Biochemist: The target is the conjugal transfer protein TrbH from Desulfovibrionales, possibly one domain of it: MRRIAFVFLLLCLAACARRMPSGPSWCAAEPPAGTAAIAEDAVALLAATYPPGHTSIHLEPAQAGQDENAFAAALESGLRAKGFRIATAPGKALTLAYTLDALEENVWYLRLRLSDGKTFARTYSSGGEPEAGRSLGVRP

The starting nanobody is: QVQLVESGGGLVQVGGSLRLSCVVSGSIDDLGYIGWYRQAPGKRREMVADIFDDGTTNYAGSVKGRFTISRDNAKKTSYLQMNNVKPEDTGVYYCRLIDFPSYWGQGTQVTVSS

The predicted pose of the binder on its target:
Amino acid sequence: MRRIAFVFLLLCLAACARRMPSGPSWCAAEPPAGTAAIAEDAVALLAATYPPGHTSIHLEPAQAGQDENAFAAALESGLRAKGFRIATAPGKALTLAYTLDALEENVWYLRLRLSDGKTFARTYSSGGEPEAGRSLGVRP
Amino acid sequence: QVQLVESGGGLVQVGGSLRLSCVVSGSIDDLGYIGWYRQAPGKRREMVADIFDDGTTNYAGSVKGRFTISRDNAKKTSYLQMNNVKPEDTGVYYCRLIDFPSYWGQGTQVTVSS
């Protein structure tokens, strides 16, 4: 009976293991005019879940050939301004991967994937305003 | 590598029904956004319906009330139920998965005839 309880306990602990983000970050080649506003909202979503003063973030690099994109720059700048520490390597930091792409004309999809298994998703107009009724919250 | 395969297309009479399937295979643990898009001859590809991982759905105005999107995460499959089809529903239907980049299927032809 005690050995069966140990096996169940170990299985429960394994089920709680952190999930690594799948793949690198990605941003469409021509992001929307509202890119800065989208990045600002992304920072607000993260700050609502993670205390900035106690959270180091490692930004997962974009796919090769996307060295400098306006979204990544705005996101990093906004995170620092909010009080997050930006790590140069994963280490103990929370790894963040992002995806920004158009779903249709004037509708943009942002997905944030965190190394603790959480995801955030929201849609925006090209002007960077969140679209009610299509936005997702934190996925447990 | 991730692959999307659409099936269920074909010829359907006006007012009829058709069910499209999109099967996702490859090294992917979670399905995120899944969308169905269509392209008629001479037109750009446009969103028809989409479904997020929390089950939230959206429809183009031209198909709302006639089409229903669903997903089965255990089978890594999305379905598009097309009811009361119209001639303007003719086109190639693509499924799209957004994980880190977008993945697209090869498409399945739907032709609505009278």

How does it sit?

Structural biologist: Every structure and outcome here is a computed prediction rather than a measurement. Numbering runs sequentially along each chain, without an antibody scheme. The binder's Tyr33, Phe52 and Ile98, one from each CDR loop, gather around target Tyr109. Binder aspartates pair with surrounding target arginines, while CDR3 lies along the target strand bearing Asp101 and reaches Trp26.

Biochemist: If p.Tyr33Asn is made, is the predicted binder stronger or weaker?

Structural biologist: Much weaker. Tyr33, in CDR1, rests against target Leu103 and Tyr109, and with asparagine the nanobody has no reliable placement. A small polar amide probably cannot cover that hydrophobic patch. The starting design remains the parent sequence.

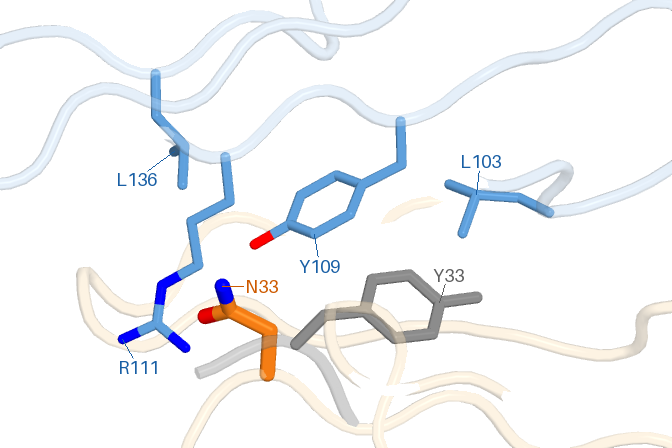
The p.Tyr33Asn change is overlaid on the parent's pose, with the old side chain gray, the new one orange, and target residues, including Leu103 and Tyr109, blue. Here and below, any dashes link polar atoms that lie close in one sampled model; a bond that most other predictions lack is treated as absent in the text.

Biochemist: Say whether p.Phe52Leu/p.Arg96Lys raises predicted binding.

Structural biologist: It doesn't; it lowers it, so neither change stays. In CDR2, Phe52 touches target Tyr109, Thr123 and Leu136, whereas leucine meets Arg134 instead. Neighbouring binder Asp53 switches from target Arg139 to Tyr109 and Arg111. In CDR3, lysine keeps arginine's bonds to target Asp101 and Ala102. That makes the lost ring a suspect, but the two effects aren't separated.

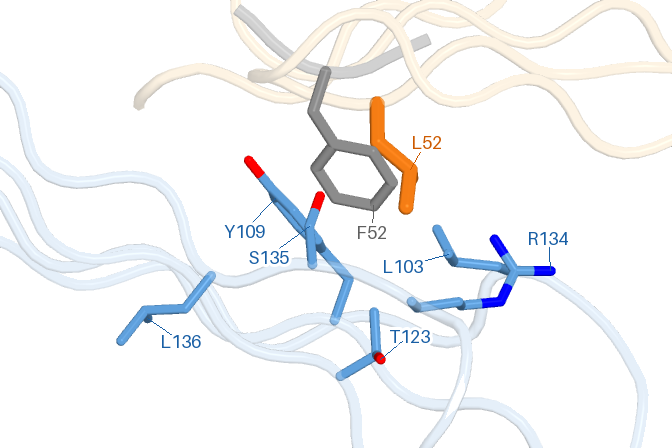
The p.Phe52Leu change is shown with target Tyr109, Thr123, Arg134 and Leu136.

Biochemist: Does p.Tyr33Phe make a better predicted binder?

Structural biologist: No, a worse one, and tyrosine stays. Phenylalanine still lies against target Leu103 and Tyr109. Only the hydroxyl is missing, and the contacts don't reveal why that matters.

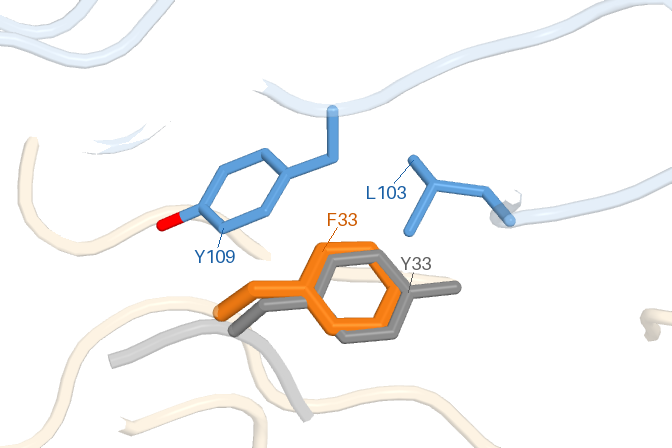
The p.Tyr33Phe change appears beside target Leu103 and Tyr109.

Biochemist: With p.Tyr33Lys, would you expect a stronger or weaker binder?

Structural biologist: Far weaker, so the parent sequence stands. Tyrosine's packing against target Leu103 and Tyr109 gives way to a complex that can't be modelled with confidence. A flexible, charged chain is presumably a poor substitute for a flat ring.

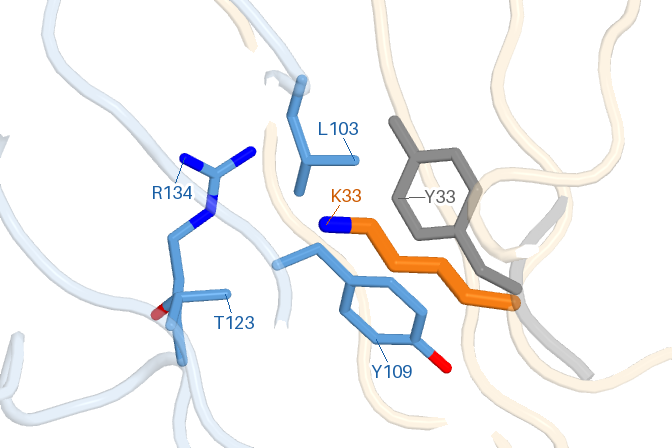
The p.Tyr33Lys change is overlaid on the parent's pose near target Leu103 and Tyr109.

Biochemist: Tell me whether p.Asp50Thr raises modelled binding.

Structural biologist: It lowers it sharply, and the mutant is dropped. Asp50 in CDR2 forms a salt bridge with target Arg134, while the threonine mutant finds no convincing pose. Neutral threonine cannot supply that charge pairing, which may be an anchor.

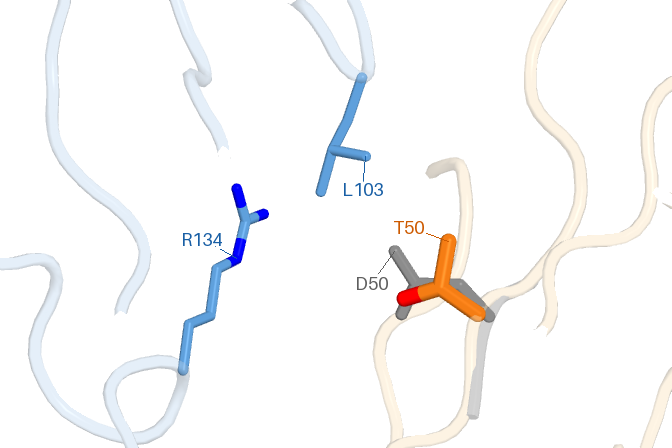
The p.Asp50Thr change is shown with target Leu103 and Arg134.

Biochemist: Is p.Gly32Pro predicted to make a better binder?

Structural biologist: Yes, it is. Gly32 in CDR1 only grazes target Arg111, whereas proline packs against it, although binder Tyr33 loses contact with target Tyr109. Proline adds surface and restricts the backbone, and either could help. This mutant becomes the parent sequence.

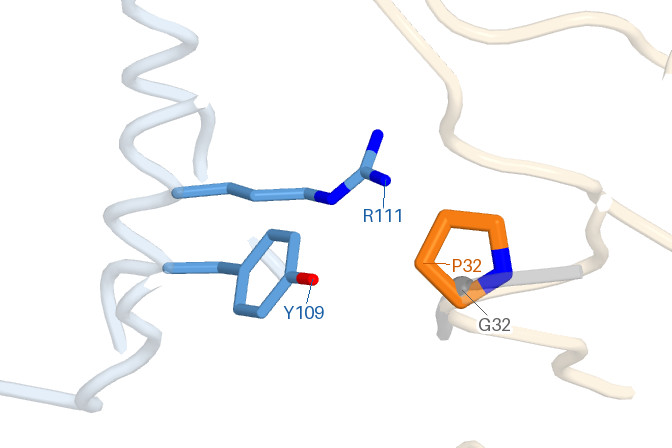
The p.Gly32Pro change appears beside target Tyr109 and Arg111.

Biochemist: If p.Asp54Trp/p.Phe100Tyr is made, is computed binding stronger or weaker?

Structural biologist: Stronger, and both changes carry forward. In this parent, CDR2's Asp54 pairs with target Arg139; tryptophan instead spreads across target Ala121, Ser135 and Gly137. In CDR3, Tyr100 keeps phenylalanine's contacts with target Gly23 and Pro24, loses Trp26, and makes a backbone hydrogen bond to Thr99. Binder Tyr33 regains target Tyr109, and binder Phe52 reaches target Leu103. Broader packing may explain the gain, but neither change can be credited alone.

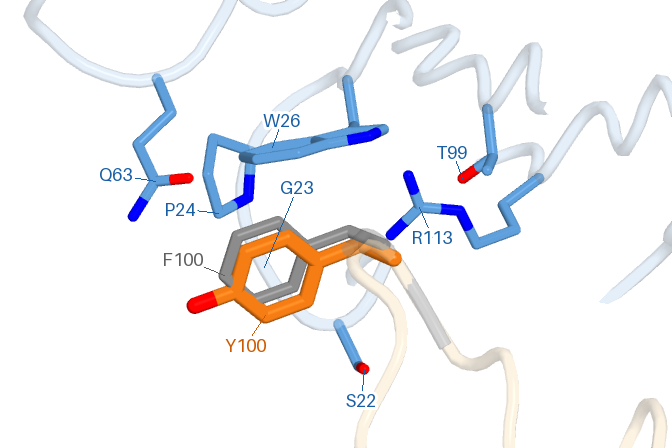
The p.Phe100Tyr change is shown with target Gly23, Pro24, Trp26 and Thr99.

Biochemist: Say whether p.Tyr33Asp raises predicted binding.

Structural biologist: It doesn't; it lowers it greatly, and tyrosine stays. Aspartate trades packing on target Leu103 and Tyr109 for a hydrogen bond to Tyr109 and a salt bridge to Arg111. The nanobody shifts, and its Pro32 comes away from target Arg111. New polar bonds apparently can't make up for the ring.

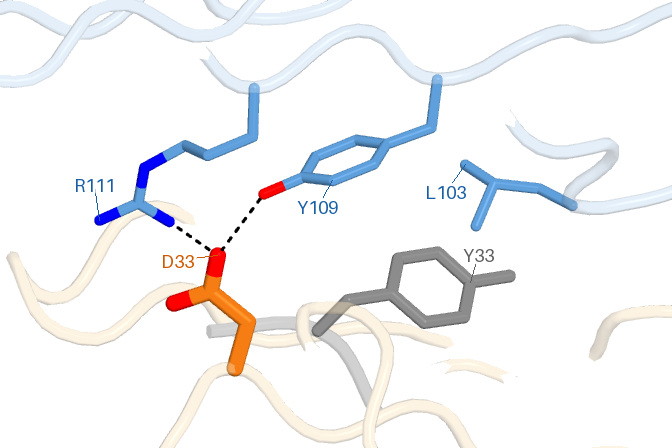
The p.Tyr33Asp change appears among target Leu103, Tyr109 and Arg111.

Biochemist: Does p.Arg96Pro make a better binder in the predictions?

Structural biologist: No, a far worse one, which is discarded. Binder Arg96 forms a salt bridge with target Asp101 and a hydrogen bond to the Ala102 backbone. With proline, no trustworthy pose emerges. Its side chain can make neither bond and might also distort the base of CDR3.

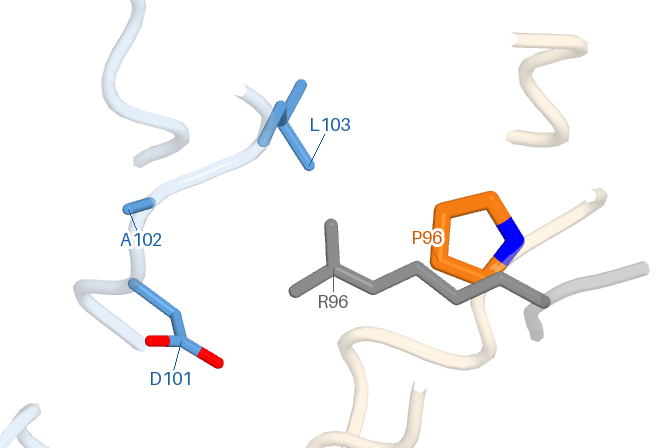
The p.Arg96Pro change is shown with target Asp101, Ala102 and Leu103.

Biochemist: Would you expect p.Thr56Ile/p.Ile98Leu to give a stronger or weaker binder?

Structural biologist: Weaker, so neither change is kept. CDR2's Thr56 just brushes target Gly133, while isoleucine rests on Ser135. In CDR3, Leu98 retains target Tyr109 and adds Asp101, but binder Tyr33 loses its contact with that tyrosine. Disturbed central packing may outweigh the additions, though either change could be responsible.

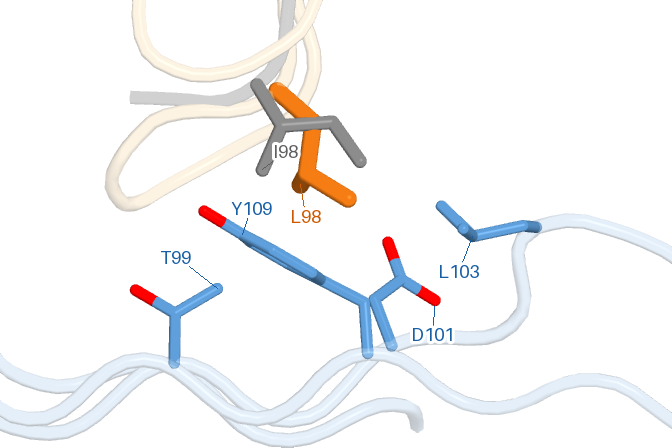
The p.Ile98Leu change appears beside target Asp101, Leu103 and Tyr109.

Biochemist: Tell me whether p.Pro101Arg raises computed binding.

Structural biologist: It does, and it joins the parent sequence. This CDR3 position leans on target Trp26 before and after. Elsewhere, binder Tyr100 gains packing and a hydrogen bond with target Gln63, and binder Trp54 reaches target Tyr109, while binder Asp53 and Asp99 lose bonds to target Arg139 and Thr99, respectively. The benefit may be indirect, with the loop resettling once proline is gone.

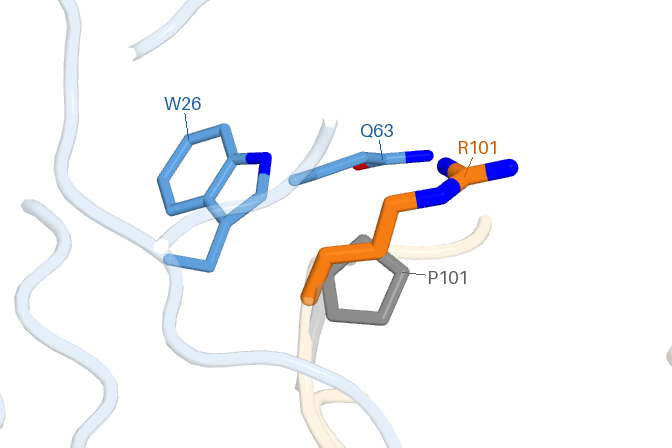
The p.Pro101Arg change is shown with target Trp26 and Gln63.

Biochemist: Does p.Asn58His make a better modelled binder?

Structural biologist: No, it's about the same, so asparagine stays. Both residues touch target Arg134 from CDR2. Histidine adds a hydrogen bond there, and binder Asp99 gains one to target Ser22. Such bonds may do little more than replace bonds to water.

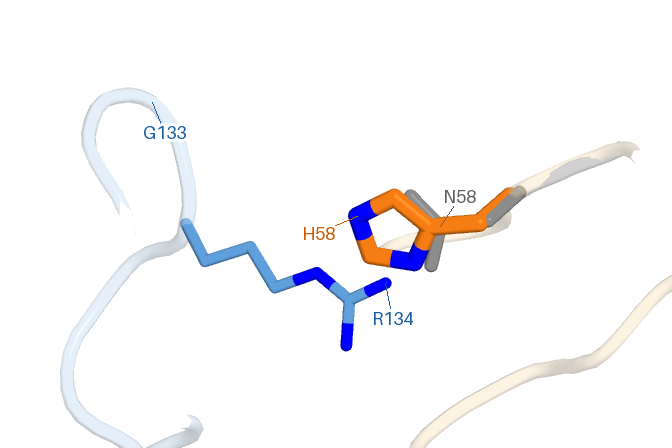
The p.Asn58His change appears beside target Gly133 and Arg134.

Biochemist: If p.Arg96Ile is made, is the predicted binder stronger or weaker?

Structural biologist: Much weaker, and arginine is retained. Isoleucine loses the bonds to target Asp101 and Ala102 and scarcely reaches Leu103. In the binder's framework, Tyr37 loses its hydrogen bond to the target's Leu103 backbone, and Met47 leaves target Glu104, although other framework contacts form. This strand seems to need a long, positively charged partner.

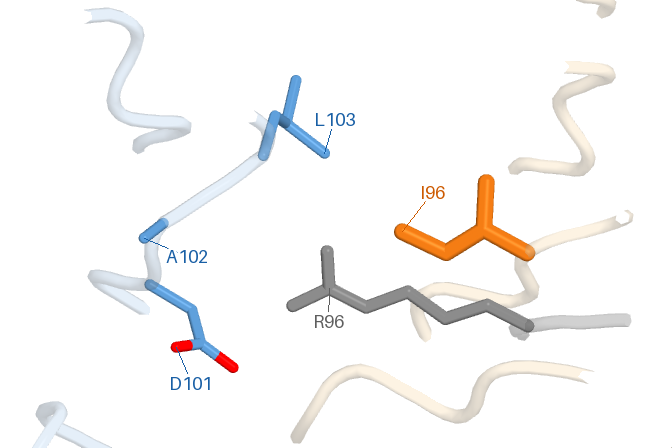
The p.Arg96Ile change is shown with target Asp101, Ala102 and Leu103.

Biochemist: Say whether p.Phe52Arg/p.Ser102Tyr raises expected binding.

Structural biologist: It lowers it greatly, so both changes are dropped. Binder Arg52 keeps target Leu103 and Thr123 and pairs with Glu104 and Glu131, but gives up phenylalanine's contacts with Tyr109 and Arg134. In CDR3, Tyr102 swaps serine's hydrogen bond to target Asp101 for packing against Trp26. The pose moves, breaking the bridge from binder Asp50 to target Arg134. Those losses probably dominate, but the blame can't be divided between the changes.

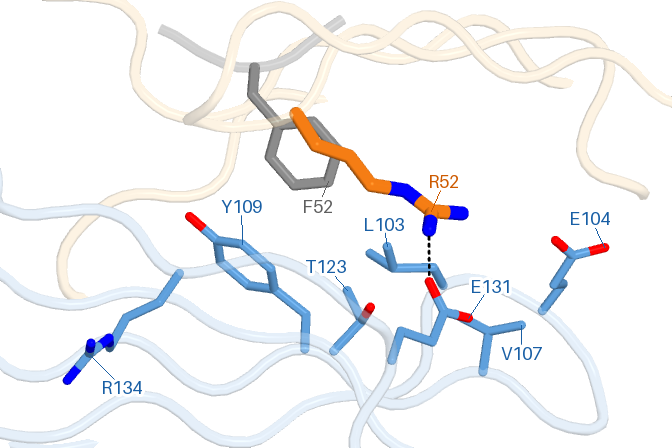
The p.Phe52Arg change appears among target Leu103, Glu104, Tyr109, Thr123 and Glu131.

Biochemist: Does p.Asp30Gln make a better predicted binder?

Structural biologist: No, a comparable one, and the parent sequence stands. This CDR1 residue's salt bridge to target Arg139 becomes a hydrogen bond. Binder Asp53 picks up bridges to target Arg111 and Arg139, while binder Asp99 loses its bridge to Arg111 and packing around target Tyr109 thins. The gains and losses may roughly cancel.

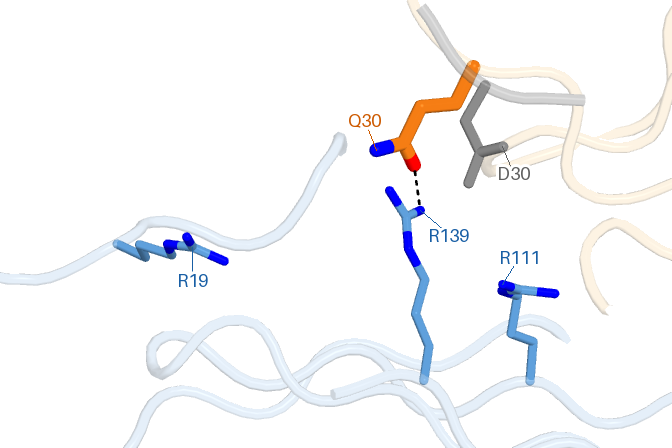
The p.Asp30Gln change is shown with target Arg19, Arg111 and Arg139.

Biochemist: Which design comes out best overall?

Structural biologist: The one carrying p.Gly32Pro/p.Asp54Trp/p.Phe100Tyr/p.Pro101Arg. It is predicted to be far better than the start, with a confidently modelled interface: QVQLVESGGGLVQVGGSLRLSCVVSGSIDDLPYIGWYRQAPGKRREMVADIFDWGTTNYAGSVKGRFTISRDNAKKTSYLQMNNVKPEDTGVYYCRLIDYRSYWGQGTQVTVSS

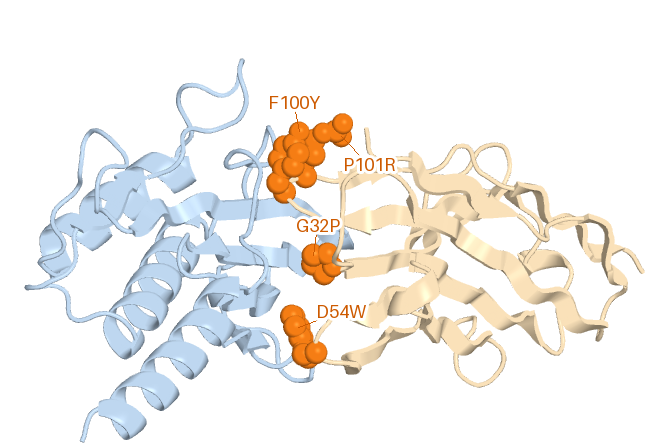
The whole final complex shows the target in pale blue and the binder in pale orange, with side chains that differ from the start as orange spheres.

Biochemist: What does this target want from a binder?

Structural biologist: The predictions favor an aromatic centre flanked by charge pairs. Over target Leu103 and Tyr109, they prefer binder Tyr33, even to phenylalanine, alongside Phe52 and Ile98, though evidence for those two comes only from paired changes. They favor acidic Asp50 on the binder facing target Arg134, and basic Arg96 facing target Asp101 and the Ala102 backbone.

Around that centre, they favor binder Pro32 against target Arg111, binder Arg101 beside target Trp26, and, taken together, the binder's aromatic Trp54 and Tyr100. Binder positions 30 and 58 tolerate the polar alternatives tried. They argue against stripping the central rings or neutralizing binder positions 50 and 96, and new salt bridges are not expected to rescue a mutant that loses its central packing.